# Substitutions in a minibinder against ferrous iron transport protein A

Target, ferrous iron transport protein A: MTTSDISKSNTQTITTLDVLPPNHRGTITCVHGAGAFKKRILGMGIVAGTEIETVRSAPLGDPVEYRLKGYCLSLRKSEAKLIEINNVTEIK

Starting binder: GPSEEERIEHSARFALELFKTYVEGKDLSPEERRREIKKVVKAVMNKPEYRYDLRMFLKYFPNQPISPSDREIYNEVKEIYKELQ

Here is the predicted structure of the unmutated complex.
């Protein structure tokens, strides 16, 4: 830990979709992975520039339910870890 | 907002994906697979906020075309749910 960590949080913090809390939204910046996974994710409309929000987790923590452009989908945390987001904000 | 039918389908499919998450693509013996599904069924039954999803899962999928592997999961869940009643 250094003394330089006193600066304020940046609202543009890049993170991954798996840590986006319920009732929060983020903007997709990058989708990692390849092959069938990438094709499936892109087919769901999960592409850079798109807003996505977390609706709820399952009772055991996995999978997680998301919403994007009026469409609901579920992703496992292992899948969501491959999706980078920024601009995380709480939805009232 | 979504129609009642859309809400029912959404809830049922959420439950289906929940069960698939714990068994799909894993090298499980039949006993291990049953144990995993039972664990999830118990977790869902014990939490009111997920009970609707389980009810819609059991109600929605008998009348829907789904893959053979998804049908197998449905049948396993249904059997375990009946045993736990």
């Amino acid at each position: 830990m250094t003394t330089s960590d006193i600066s304020k949080s940046n609202t543009q913090t890049i993170t991954t979709l798996d840590v986006l809390p319920p009732n929060h939204r983020g903007t997709i910046t990058c989708v990692h992975g390849a092959g069938a996974f990438k094709k499936r994710i892109l087919g769901m409309g999960i592409v850079a520039g798109t807003e996505i929000e977390t609706v709820r987790s399952a009772p055991l923590g996995d999978p997680v339910e998301y919403r994007l452009k009026g469409y609901c989908l579920s992703l496992r945390k292992s899948e969501a870890k491959l999706i980078e987001i920024n601009n995380v904000t709480e939805i009232k | 907002g979504p129609s009642e039918e859309e809400r029912i389908e959404h809830s049922a499919r959420f439950a289906l994906e929940l069960f698939k998450t714990y068994v799909e693509g894993k090298d499980l013996s039949p006993e291990e697979r049953r144990r995993e599904i039972k664990k999830v069924v118990k977790a869902v039954m014990n939490k009111p906020e997920y009970r609707y999803d389980l009810r819609m899962f059991l109600k929605y999928f008998p009348n829907q075309p789904i893959s053979p592997s998804d049908r197998e999961i449905y049948n396993e869940v249904k059997e375990i749910y009946k045993e736990l009643q």

All structures and binding outcomes below are computed predictions, not measurements.

## Contacts around the target's S57–P63 segment

The first design changes Y to L at binder position 50, in helix 3. Y50 lies against target R56, S57, A58 and P59 and hydrogen-bonds to the S57 backbone. The binder bearing L50 is predicted to underperform the starting binder, which remains the current lead. No reliable pose emerges, but leucine probably cannot replace the ring's broad surface or its hydrogen bond.

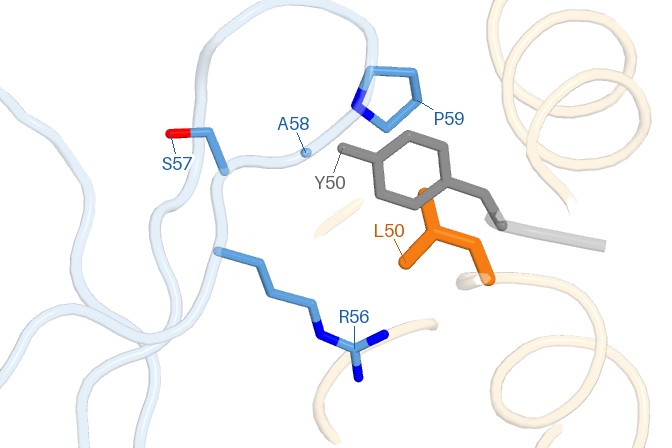
Y to L at position 50 beside target R56, S57, A58 and P59, with the old side chain gray, the new one orange and target residues blue. The close-ups each come from a single predicted structure, whose polar contacts are dashed; a bond that most other predictions lack is treated as absent in the text.

Next is L to K at position 18, in helix 1, where leucine touches target A58, P59 and P63. The variant's predicted affinity comes out far behind the current lead's. Its placement is uncertain, though a long, charged side chain plausibly fits badly against these compact nonpolar residues.

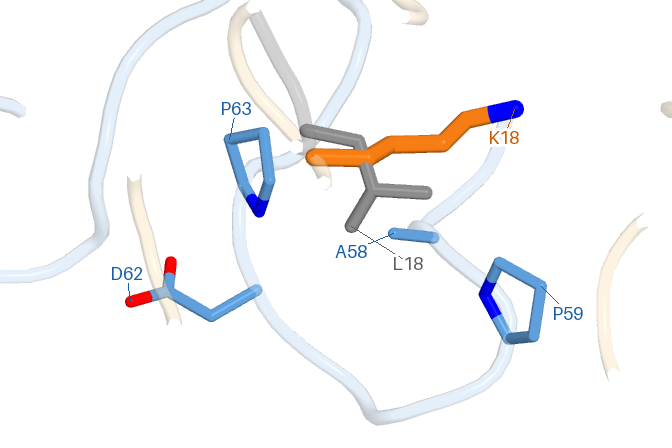
L to K at position 18, with target A58, P59, D62 and P63.

In helix 2, A to Y at position 43 replaces a methyl group resting on target P59 and L60. The result is modelled as a looser binder than the current lead. The complex cannot be placed with confidence; the ring may be too large for the space.

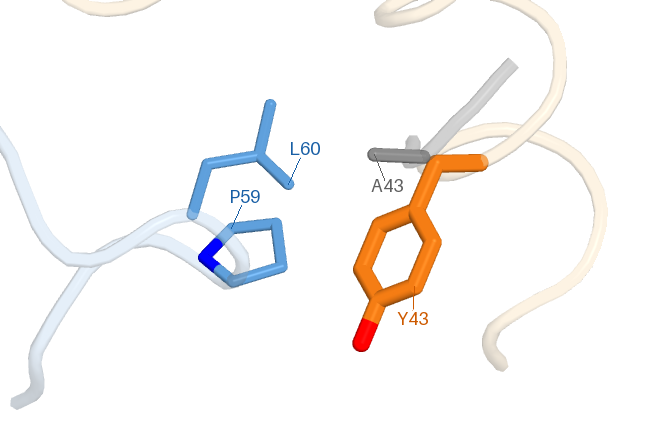
A to Y at position 43, with target P59 and L60.

T to H at position 21 alters a helix 1 residue that meets target D62, P63 and R76. In the prediction, it appears to impair binding severely. No dependable pose is found, and the likely difficulty is fitting a ring where a short side chain sat.

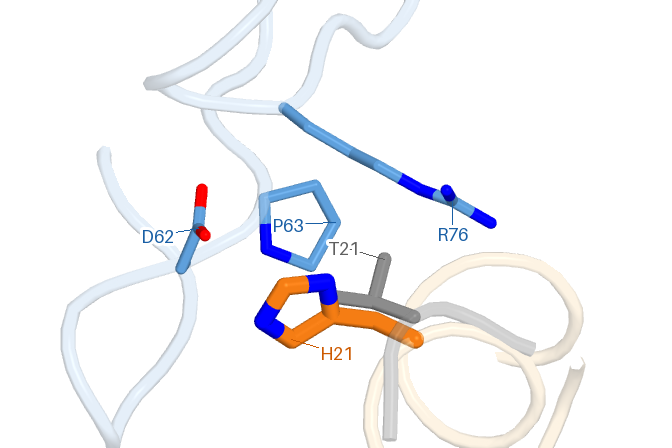
T to H at position 21, with target D62, P63 and R76.

The neighbouring Y22 touches target L60 and D62 and hydrogen-bonds to the D62 backbone. Introducing Y to F at position 22 is expected to leave binding about intact. F22 retains only L60, and binder F14 loses contact with target A58. The hydroxyl's bond seems dispensable, and the current lead stays.

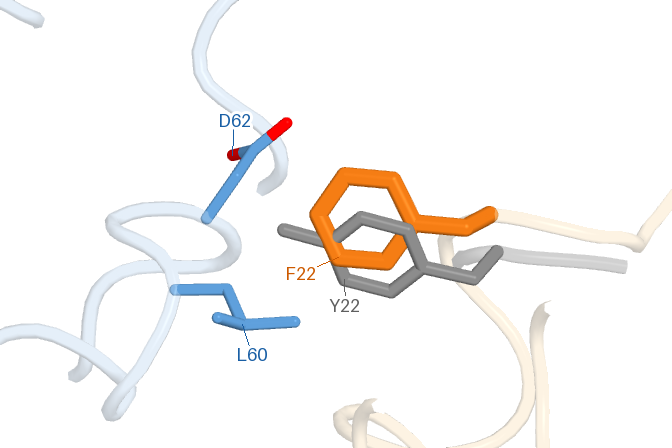
Y to F at position 22, with target L60 and D62.

Y to R at position 22 replaces the same tyrosine. The binder bearing R22 is predicted to perform like the current lead, which is retained. Arginine also touches only L60, while target P59 gains contact with binder V44 and loses packing from binder K47. Arginine's aliphatic stem can apparently stand in for the ring.

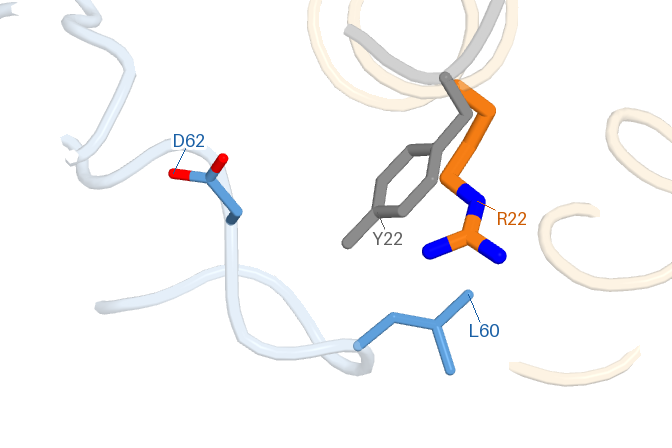
Y to R at position 22, with target L60 and D62.

## Helix 1 against the target's strands and loops

F to E at position 14 removes a ring that rests on target R56, A58 and E65. The variant's computed affinity falls behind the current lead's. No trustworthy pose results, but glutamate offers less packing surface and may be repelled by target E65.

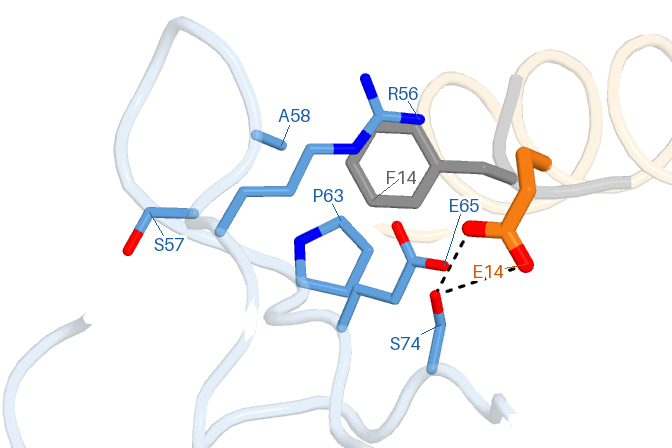
F to E at position 14, with target R56, A58, E65 and their neighbours.

T to R at position 21 revisits the threonine beside target D62, P63 and R76. This design is modelled as a much looser binder than the current lead. Its pose is unresolved. Together with histidine, it suggests that the site lacks room, and target R76 may also repel the added charge.

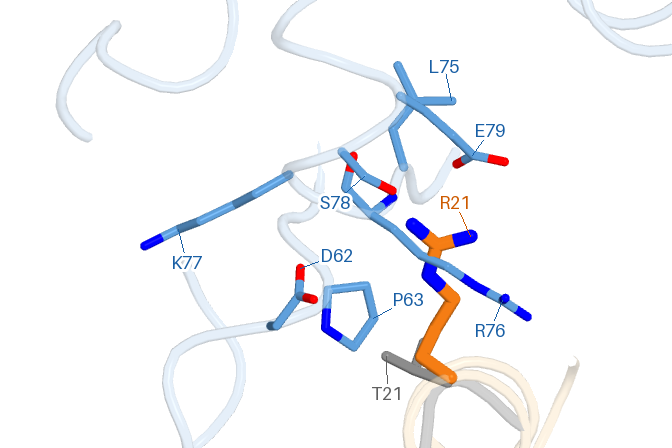
T to R at position 21, laid onto the earlier design's pose, with target D62, P63, R76 and nearby residues.

F to H at position 14 puts a different ring in place of the one on target R56, A58 and E65. It appears to weaken predicted binding. Again no pose is convincing; a smaller, more polar ring probably covers this surface less well.

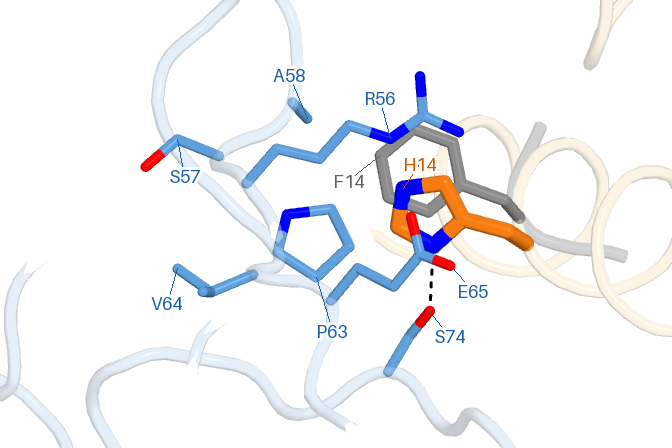
F to H at position 14, with target R56, A58, E65 and surrounding residues.

H10 touches target E65 and C72 and hydrogen-bonds to E65. Introducing H to Q at position 10 is predicted to raise binding, and this design becomes the current lead. Q10 only grazes both residues and lacks the hydrogen bond, so the contacts do not explain the gain.

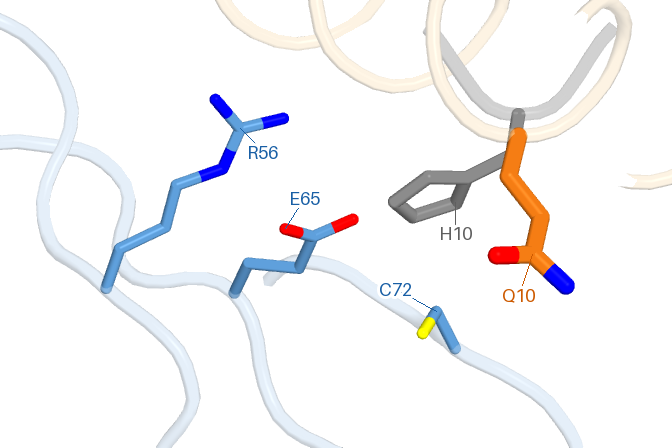
H to Q at position 10, with target R56, E65 and C72.

On that background, L to S at position 18 shortens the side chain lying on target A58, P59 and P63. The binder bearing S18 is predicted to outperform the current lead by a wide margin and replaces it. Serine only brushes A58 and P63. Binder Q10 now packs against target C72 and binder V44 against target P59, while binder K39 loosens its contact with target L60. Given the lysine result, a small residue here may let the helices settle more comfortably around the target loop.

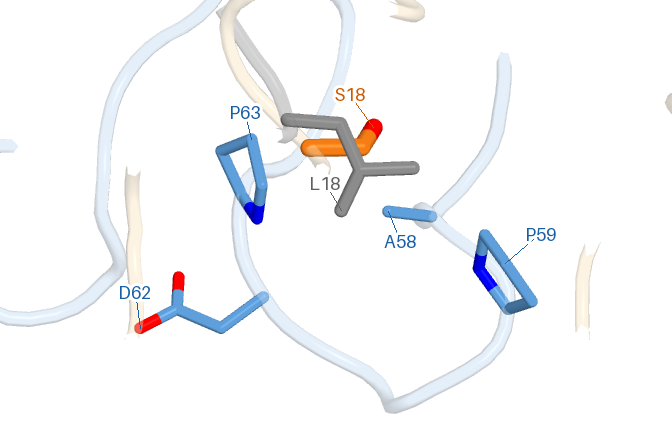
L to S at position 18, with target A58, P59, D62 and P63.

## Helix 2 near target L60

K to A at position 38 changes a residue with no persistent target contact. The variant's predicted affinity comes out about even with the current lead's, and it is not kept. Alanine makes no steady contact either, consistent with a position outside the interface.

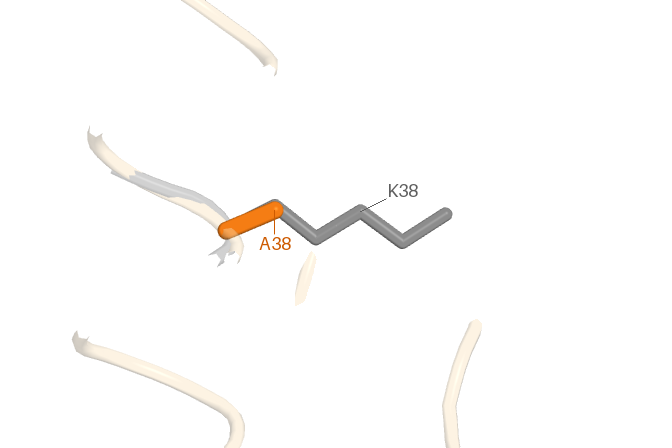
K to A at position 38, with no target residue close enough to draw.

K to R at position 39 replaces a lysine that now only skims target L60. The design is modelled as about as tight a binder as the current lead, which stays. R39 packs against L60, but this probably peripheral contact seems to add little.

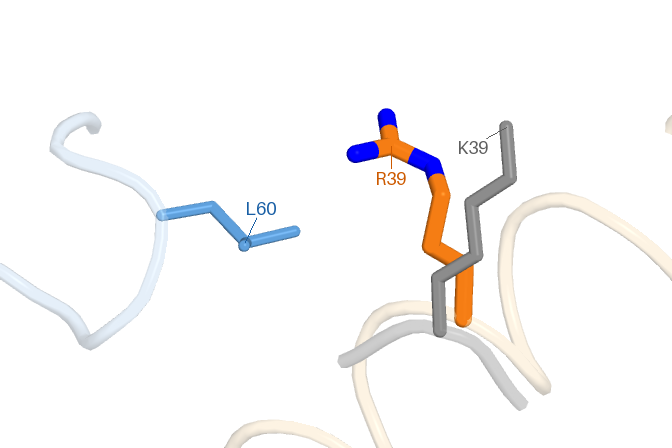
K to R at position 39, with target L60.

## Contacts with target C72, E65, P59 and S74

Q to N at position 10 shortens the amide side chain resting on target C72. It appears to have little effect on predicted binding and is not carried forward. N10 still reaches C72, although binder Y22 loses its hydrogen bond to the target D62 backbone. Either amide seems adequate.

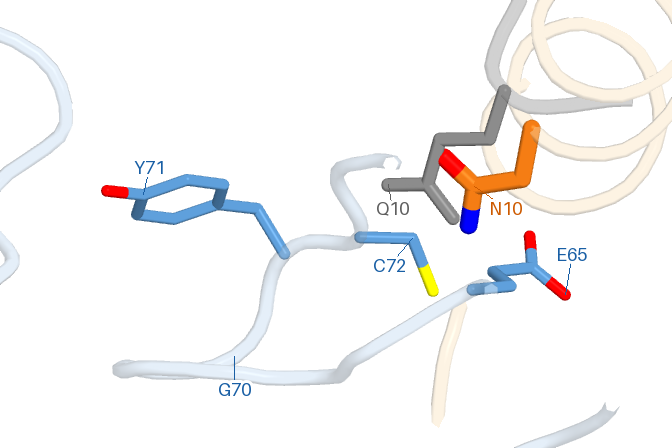
Q to N at position 10, with target E65, G70, Y71 and C72.

In the current lead, F14 spans target R56, S57, A58 and E65. Introducing F to L at position 14 is expected to lower binding sharply. L14 touches target E65 and L73 instead. Target R56 gains packing from binder Y50 and a hydrogen bond from the binder E49 backbone. However, binder E17 leaves target S74, binder A43 leaves target P59, and binder Y22 loses a hydrogen bond to the target L60 backbone. With the glutamate and histidine results, this suggests that a broad nonpolar ring holds the interface in register.

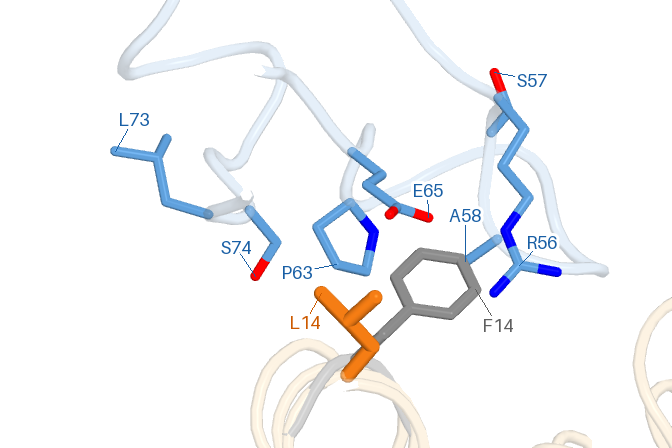
F to L at position 14, with target R56, S57, A58, E65, L73 and their neighbours.

V to Y at position 44 enlarges a helix 2 residue touching target P59. The binder bearing Y44 is predicted to outperform the current lead and takes its place. Y44 keeps the P59 contact, and binder K39 again packs against target L60. Aromatic rings often stack well on proline, which may account for the gain.

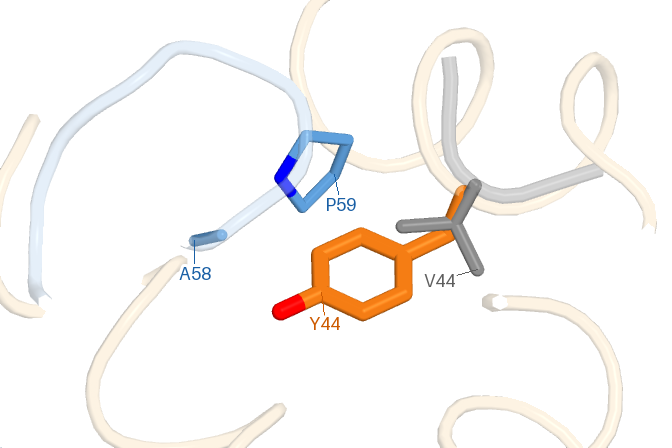
V to Y at position 44, with target A58 and P59.

E to D at position 17 shortens the acidic side chain beside target S74. The variant's computed affinity comes out level with the current lead's, so E17 stays. D17 preserves the contact, suggesting that length matters little here.

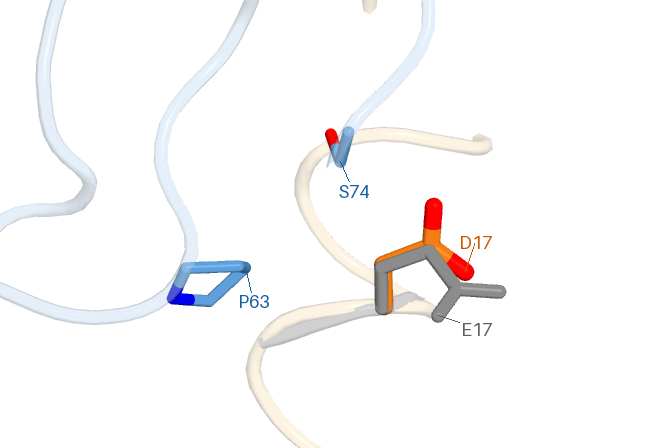
E to D at position 17, with target P63 and S74.

## The complex and the target's preferences

The best design carries H to Q at position 10, L to S at position 18 and V to Y at position 44. It is predicted to bind far better than the starting binder, with a confidently modelled interface.

Final binder: GPSEEERIEQSARFALESFKTYVEGKDLSPEERRREIKKVVKAYMNKPEYRYDLRMFLKYFPNQPISPSDREIYNEVKEIYKELQ

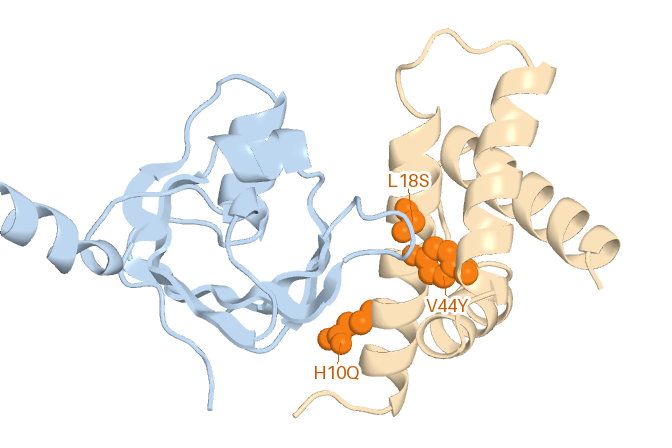
The whole final complex, with the target pale blue, the binder pale orange and side chains that differ from the start as orange spheres.

The predictions favor aromatic cover for the target's R56–P59 stretch: phenylalanine at binder position 14, which also reaches target E65, and tyrosine at 44 and 50. They favor small residues where the binder meets the target's P59–P63 loop, namely serine at 18, threonine at 21 and alanine at 43, and an amide at 10 beside target C72.

Binder E24 and D53 form salt bridges with target R76 and R56, respectively, and binder K47 hydrogen-bonds to the target P59 backbone, though none of these positions is varied. Positions 17, 22, 38 and 39 tolerate the replacements tried. The predictions argue against bulky side chains at 18, 21 and 43, and against giving up the phenylalanine at 14 or the tyrosine at 50.